The target was the Fe-S cluster assembly sulfur transfer protein SufU, from Gammaproteobacteria: MLNENKNLYKDKLLQHFKQPKNKHSAPFDAHMLTARGSNPRCGDDIELGVSLAHINGIKHIEHVGFRGRACSICIASASMMTEVVSNLTCQEALKLANTMQAWIKDTSIDERHIPELLQPLLAVRGHPARHKCVLLAWNALASALSIDAPKLTTAE

The starting design was a 65-residue minibinder: NILEDLGIKAENLDEILIKFLLFLPRMEEPPDSPYIEYYFIPDETGKRYVIYEDKKTGEYFIEEL

Predicted starting complex, target first:
């Protein structure tokens, strides 16, 4: 059973690498929040675009997309991230992005505490050199959501 | 052949890609090419490889860059 779960993890990663969700080829609309994720040593360079909605006075993520060029793990992680954060509040999405650091790096954290859609990313736990790649989109998301919508400073 | 030299026994392209998934392959899909291209560096020698996958048939082959 556990060995079968690890095989399923890699199959899910491959699916998201080959057919990523919410990957754009064109620039994001001007009203979207944007943030860049870059890992020059691996050649990863992505840009996130986030649109927000206000529901009952609370900011929610309406849509997240990404564009750019990156390695397999970065692409798969960005793809999974865009699906799991859809319709979360900005506070919930920020909390999830911050928690991803611990989930990837700390193998003592039980996988059952991790949302099922994200469990395939645990395949990188034994590969510290991949931690930057897997976290790149999540760090960019946190940056985009930490900036007030009318003031974007994502020149890099 | 290159796959045997890399120690790869696989029945299809997806099995190859899964073996190298954590070695960070990059995928390119040029619009005017019949192929999808997967670039990777599978070991410490630094040799670079590309796998071409035919967009219509799924047939594939590998070259050293």
């Amino acid at each position: 059973m556990l060995n079968e779960n690890k095989n399923l993890y890699k199959d899910k990663l491959l699916q998201h690498f080959k057919q990523p969700k919410n990957k754009h080829s064109a620039p994001f609309d001007a009203h979207m929040l944007t943030a860049r994720g870059s890992n020059p040593r691996c050649g990863d360079d992505i840009e996130l675009g986030v649109s927000l909605a206000h529901i009952n006075g609370i900011k929610h993520i309406e849509h997240v997309g990404f564009r750019g060029r990156a390695c397999s793990i970065c692409i798969a992680s960005a793809s999974m991230m865009t699906e799991v954060v859809s319709n979360l509040t900005c506070q919930e999405a920020l909390k999830l992005a911050n928690t991803m650091q611990a989930w990837i790096k700390d193998t003592s954290i039980d996988e059952r505490h991790i949302p099922e859609l994200l469990q395939p990313l645990l395949a990188v736990r034994g590969h510290p050199a991949r931690h930057k790649c897997v976290l790149l989109a999540w760090n960019a998301l946190a940056s985009a959501l930490s900036i007030d919508a009318p003031k974007l400073t994502t020149a890099e | 052949n290159i796959l045997e030299d890399l120690g790869i026994k696989a029945e299809n392209l997806d099995e190859i890609l899964i073996k190298f998934l954590l070695f960070l392959p990059r995928m390119e899909e040029p619009p005017d090419s019949p192929y999808i291209e997967y670039y990777f560096i599978p070991d410490e020698t630094g040799k670079r490889y590309v796998i071409y996958e035919d967009k219509k048939t799924g047939e594939y082959f590998i070259e050293e860059l």

The binder's second helix lay against a target helix carrying K10, L14 and K18. The loop and strand that followed reached the target's F17, S72 and I73, with target H127, R130 and R69 also in contact. All structures and binding effects here were computed rather than measured, so however plausible, they remain predictions.

The first mutant, L24->V/P25->M, changed a loop leucine that touched target C42, C71, I73, R130 and C133, and a strand proline that lay on target F17 and paired backbones with S72. It was predicted to bind more tightly and became the current lead. V24 took over the proline's contacts, while M25 formed a backbone hydrogen bond with target C71. Unlike proline, methionine has a backbone NH to donate, which may have favored this shifted pairing.

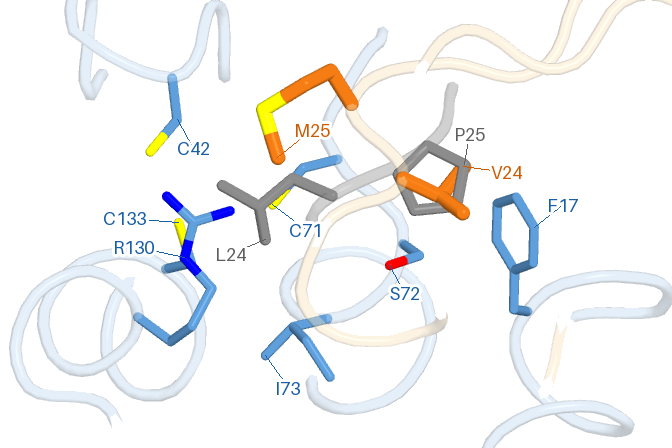
L24->V/P25->M near target F17, C71 and S72, with old side chains in gray, new ones in orange and target residues in blue. Here and below, any dashes link polar atoms that lie close in one sampled model; the text counts only contacts that most of the models share.

In F23->L/M25->F, the binder gave up that methionine and a loop phenylalanine that grazed target H127. The pair was expected to reduce affinity. The L23 backbone bonded to target R130 and binder L22 reached target A123, but F25 displaced V24 from target F17 and the S72 backbone. Losing the pairing with target C71 may have outweighed the gains.

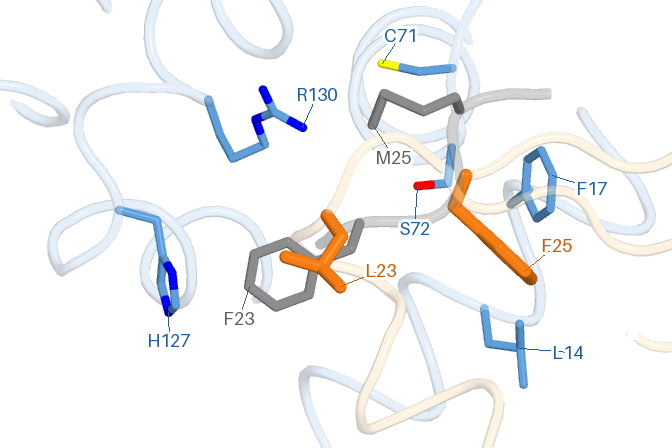
F23->L/M25->F beside target F17, S72, H127 and R130.

V24->L/Y38->K altered two binder residues that rested on target F17, one in the loop and one in the second strand. Predicted binding was far weaker, and no reliable pose emerged. Since the starting design had docked with leucine at 24, the lost aromatic ring was the likelier cause.

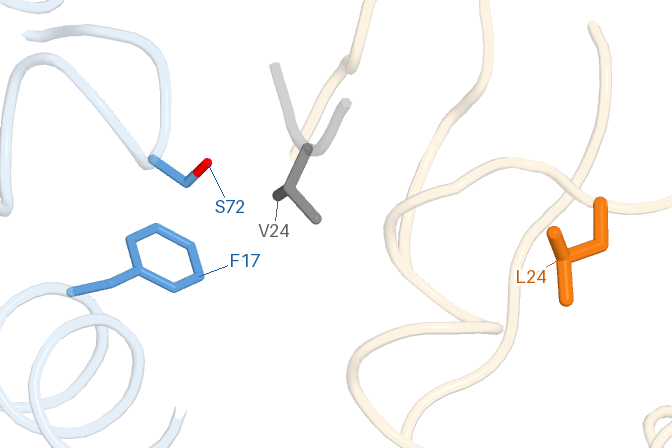
V24->L overlaid on the lead's pose, with target F17 and S72.

The binder's loop residue L22 touched target I73 and H127, and its backbone bonded to R130. L22->E/M25->I replaced it along with the partner of target C71, and was predicted to bind more weakly. E22 gained a salt bridge to target K10 and a hydrogen bond to H127 but left I73, while I25 only brushed the surface. The polar gains apparently did not cover the lost packing and backbone pairing.

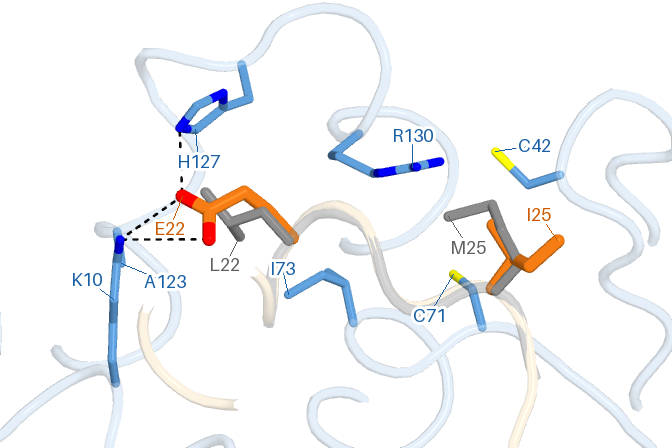
L22->E/M25->I among target K10, C71, I73 and H127.

I18->V/L22->Q shortened a helix residue lying on target K10 and L14, and made the leucine beside target I73 polar. Affinity was expected to fall. V18 kept the same neighbors, whereas Q22 held target H127 but lost I73, suggesting that this spot preferred a nonpolar partner.

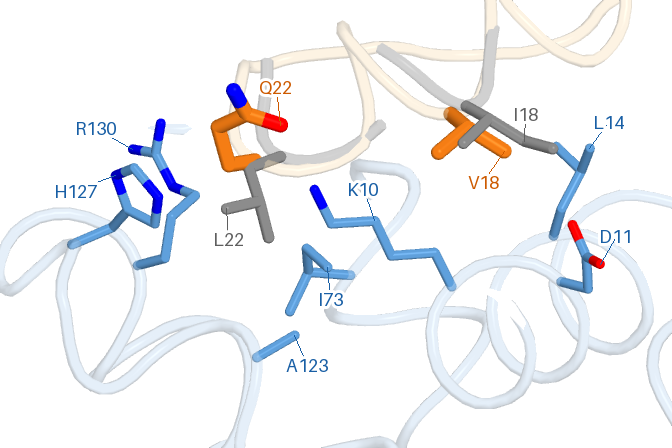
I18->V/L22->Q with target K10, L14, I73 and H127.

Next came F23->V/Y38->H, changing the rings that skimmed target H127 and leaned on target F17, respectively. This mutant was predicted to bind more weakly. H38 made no lasting contact, V23 took the bond to target R130 from L22, and M25 replaced V24 at target F17 and S72. Either the lost tyrosine or the slipped loop could have been responsible.

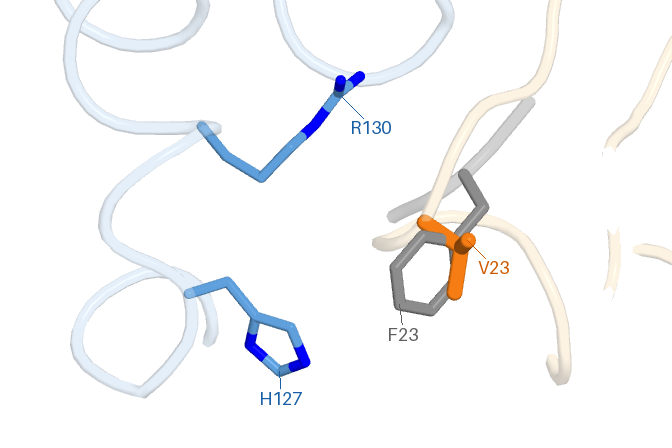
F23->V next to target H127 and R130.

D14->P/Y38->R removed a helix aspartate that touched target L14 and formed a salt bridge with K18, plus the tyrosine on target F17. The changes were expected to reduce affinity sharply. The binder could not be placed with confidence, perhaps because proline strained the helix and arginine was a poor substitute for a ring.

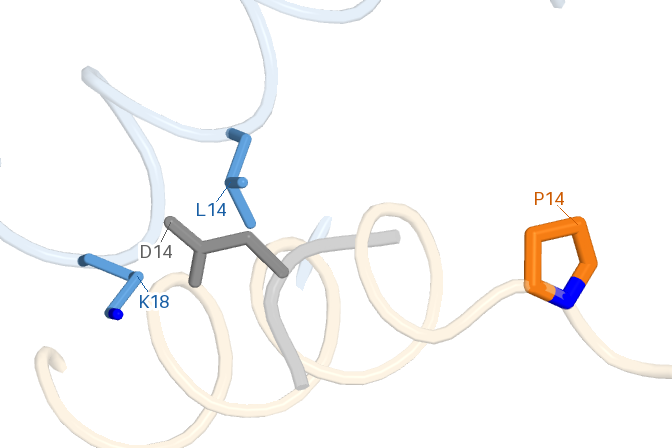
D14->P superimposed on the lead's pose, near target L14 and K18.

With L22->A/Y38->D, the side chains covering target I73, H127 and F17 both became smaller. Much weaker binding was predicted, with no dependable pose. Stripping nonpolar surface from both spots probably left too little to hold the binder in place.

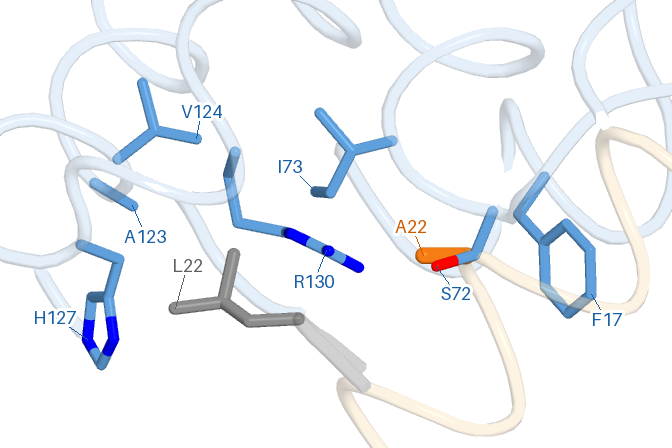
L22->A set on the lead's pose, by target I73, H127 and R130.

L22->E/E28->K put a charge in place of the leucine on target I73 and reversed that of a strand glutamate, which formed a salt bridge with target R69. It was predicted to bind far more weakly. E22 kept target H127 and R130 but not I73, and K28 found no stable partner, plausibly because the target's arginine repelled it.

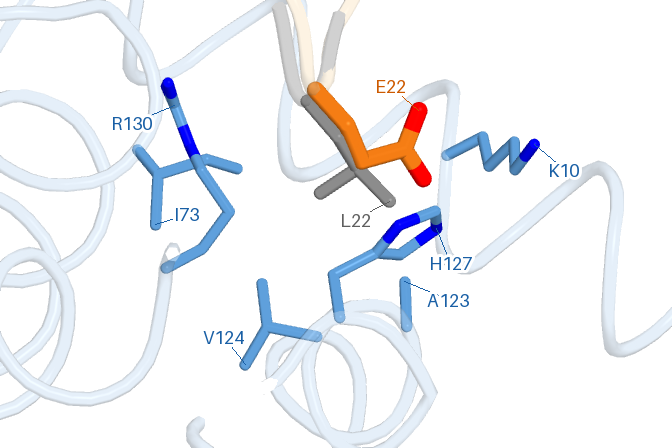
L22->E facing target K10, I73, H127 and R130.

K19->L/L22->P changed a helix lysine with no persistent target contact and, again, the leucine against target I73 and H127. The expected effect was reduced affinity. L19 stayed out of the interface, and P22 kept target H127 and R130 but missed I73, making the proline the likelier cause.

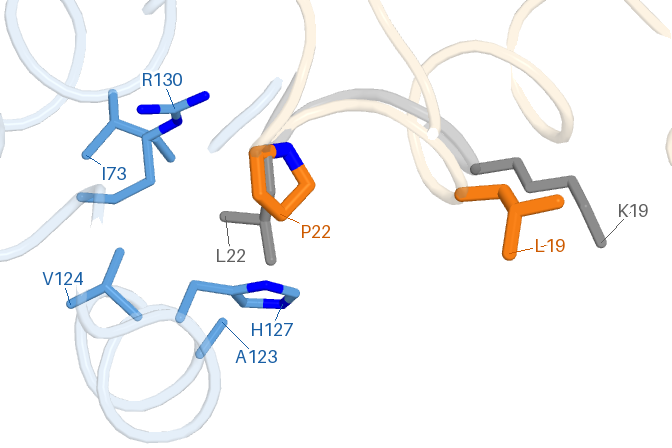
K19->L/L22->P with target I73, H127 and R130.

Binder L21, in the loop, nestled against target L13, L14 and F17, with its backbone bonded to S72. L21->H/M25->Y, which also replaced the partner of target C71, was predicted to bind much more weakly. There was no trustworthy pose to inspect, but polar histidine may have suited that greasy patch poorly.

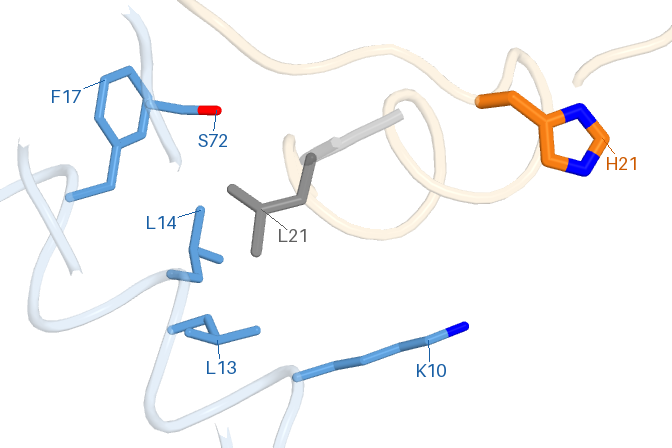
L21->H overlaid on the lead's pose, among target L13, L14 and F17.

L22->Y/V24->L enlarged both the residue on target I73 and H127 and the one on target F17 and S72. It was expected to enhance affinity, and became the current lead. Y22 kept the leucine's contacts, added packing with target K10, A123, V124 and R130, and hydrogen-bonded to the A123 backbone. Binder L21 also reached target K10. Because L24 simply matched the valine's contacts, the broad aromatic ring probably supplied the gain.

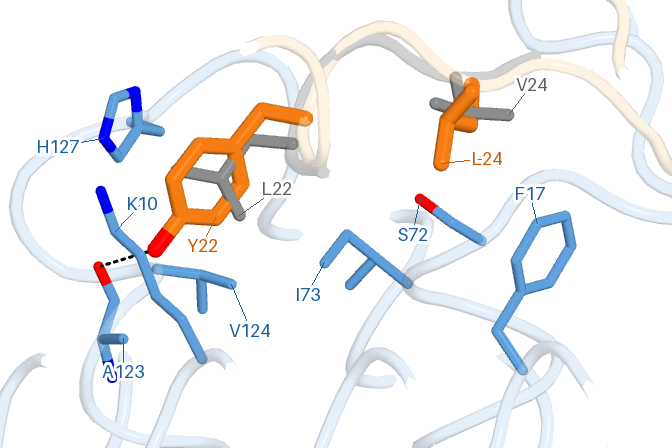
L22->Y/V24->L amid target K10, F17, I73, A123 and H127.

Y22->F/E28->L removed the hydroxyl from the tyrosine bonded to target A123, and replaced a glutamate that had no firm contact in this lead. Predicted affinity dropped steeply, and the model settled on no convincing pose. The contacts could not show which change was to blame.

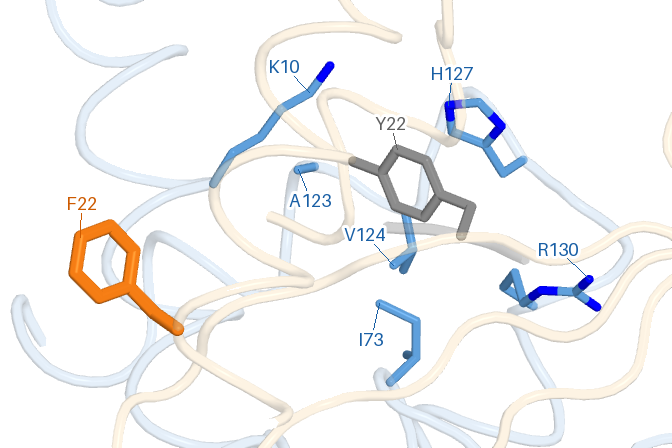
Y22->F placed on the lead's pose, with target I73, A123 and H127.

D43->E/F61->R changed a loop residue and a fourth-strand residue, neither in steady contact with the target. The mutant was predicted to bind more tightly and took over as the current lead. Neither new side chain engaged the target, so the contacts did not explain the gain. In this model, binder Y22 no longer reached target A123 or V124, E28 paired with target R69, and Y38 lay on target K18.

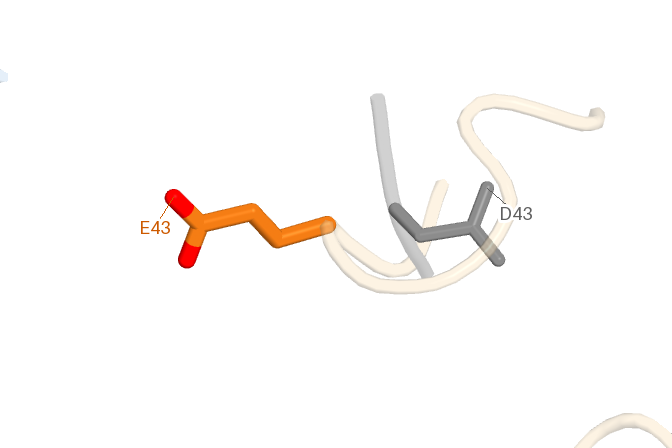
D43->E, with no target residue close enough to draw.

Y22->Q/L24->M exchanged the ring lying among target K10, I73, H127 and R130, and the leucine at target F17 and S72. A large reduction in affinity was expected. Q22 retained only its backbone bond to target R130. M24 moved to target C42, and M25 left target C71 for F17 and S72. The lost ring packing seemed a likely cost.

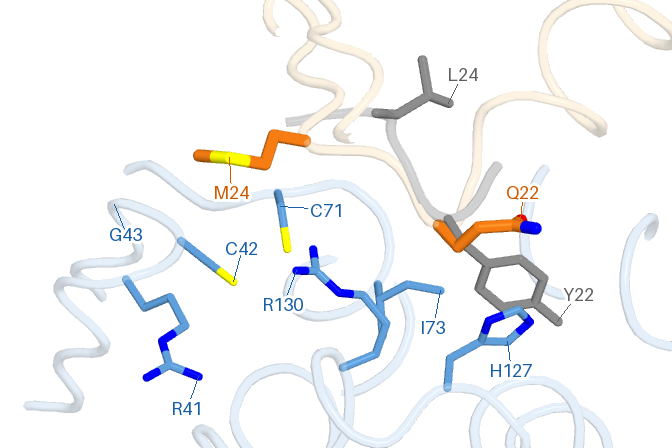
Y22->Q/L24->M near target C42, I73, H127 and R130.

Y22->Q/M25->F replaced the same ring, this time with the methionine paired to target C71. It too was predicted to bind far more weakly. Q22 touched only target R130, and F25 merely skimmed target A70 and C71. The shared glutamine pointed to position 22, though the missing backbone bond may have contributed.

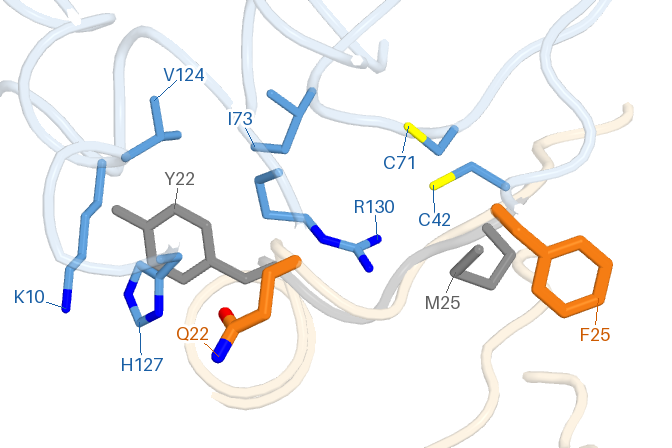
Y22->Q/M25->F beside target C71, I73, H127 and R130.

M27->I/Y38->H involved two strand residues: M27 lay across target F17 and K18, and Y38 on target K18. Together the changes were expected to reduce affinity greatly. I27 kept only target F17, and H38 had no regular partner. Both had left target K18, whose long carbon chain likely offered useful packing.

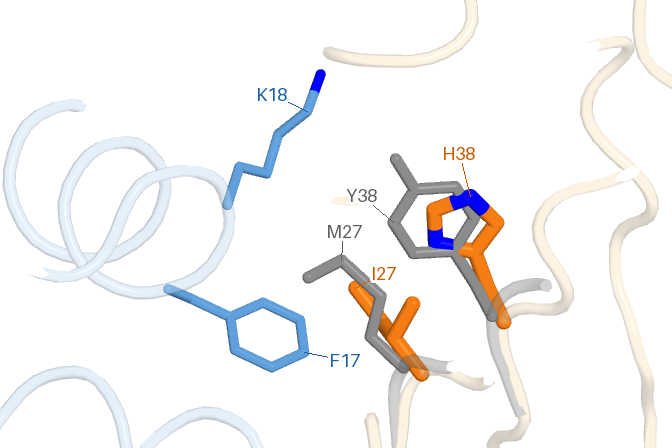
M27->I/Y38->H alongside target F17 and K18.

In L21->P/E28->Y, the old leucine touched target K10, L13 and L14 and bonded to S72, while the glutamate paired with target R69. The prediction was for much weaker binding, without a credible pose. Proline may have distorted the loop, and tyrosine could not have preserved the salt bridge.

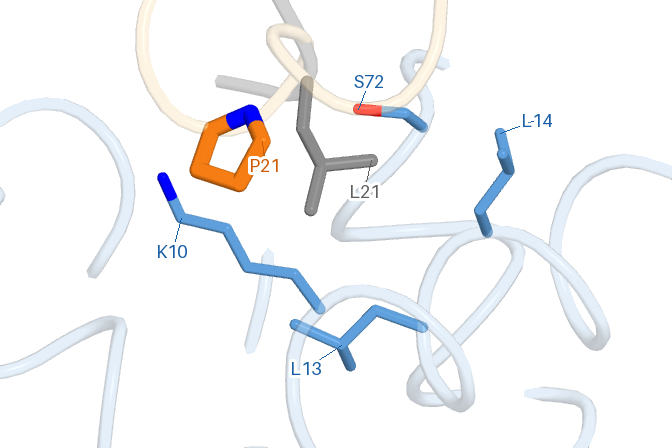
L21->P superimposed on the lead's pose, with target K10, L13, L14 and S72.

Y22->F/L24->G took the hydroxyl off the ring beside target I73 and H127, and the side chain off the leucine at target F17 and S72. Predicted affinity was about unchanged, so the current lead stayed. F22 lost the bond to target R130 but packed against K10, L13, I73, A123, V124 and H127. G24 made little contact, and M25 stepped in at target F17 and S72, giving up C71. Binder R26 also moved clear of the like-charged target R69. These gains and losses apparently balanced.

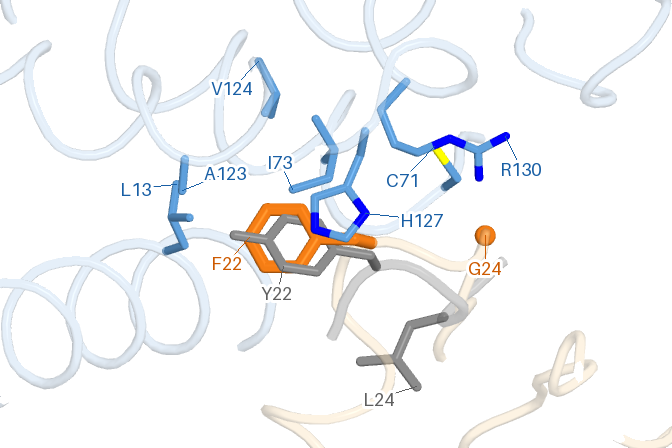
Y22->F/L24->G among target L13, C71, I73, V124 and H127.

The best design overall carried L22->Y/P25->M/D43->E/F61->R, with position 24 back at leucine, and was predicted to bind far more tightly than the start, in a confidently modelled interface.

Its sequence was: NILEDLGIKAENLDEILIKFLYFLMRMEEPPDSPYIEYYFIPEETGKRYVIYEDKKTGEYRIEEL

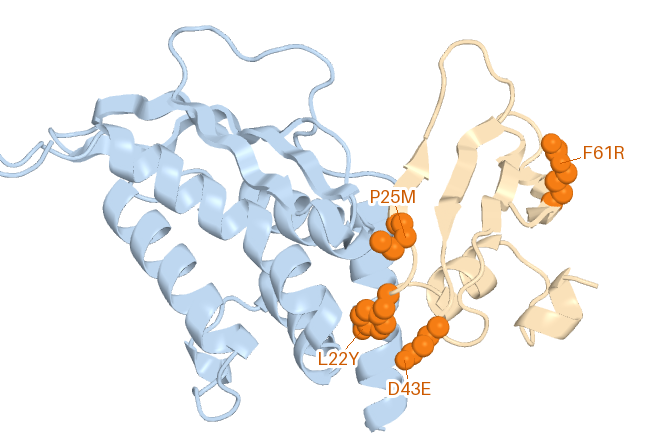
The whole final complex, with the target in pale blue, the binder in pale orange and side chains that differ from the start as orange spheres.

The predictions favored an aromatic ring at binder position 22, against target K10, I73 and H127. Its hydroxyl looked dispensable in one phenylalanine mutant, although the other, which also lost E28, fared badly. They also favored backbone pairing from binder positions 24 and 25 to target S72 and C71, with leucine or valine at 24 and methionine at 25. Glycine at 24 was tolerated alongside F22, with M25 covering target F17.

Along the target helix, the best models kept nonpolar binder residues L17, I18, L21 and M27, plus the ring of Y38, while acidic D14 and E28 met target K18 and R69. Because changes came in pairs, the warnings are tentative, but the predictions argued against alanine, proline, glutamine or glutamate at 22, proline at 14 or 21, histidine at 21, aromatic or branched residues at 25, and giving up E28 or Y38.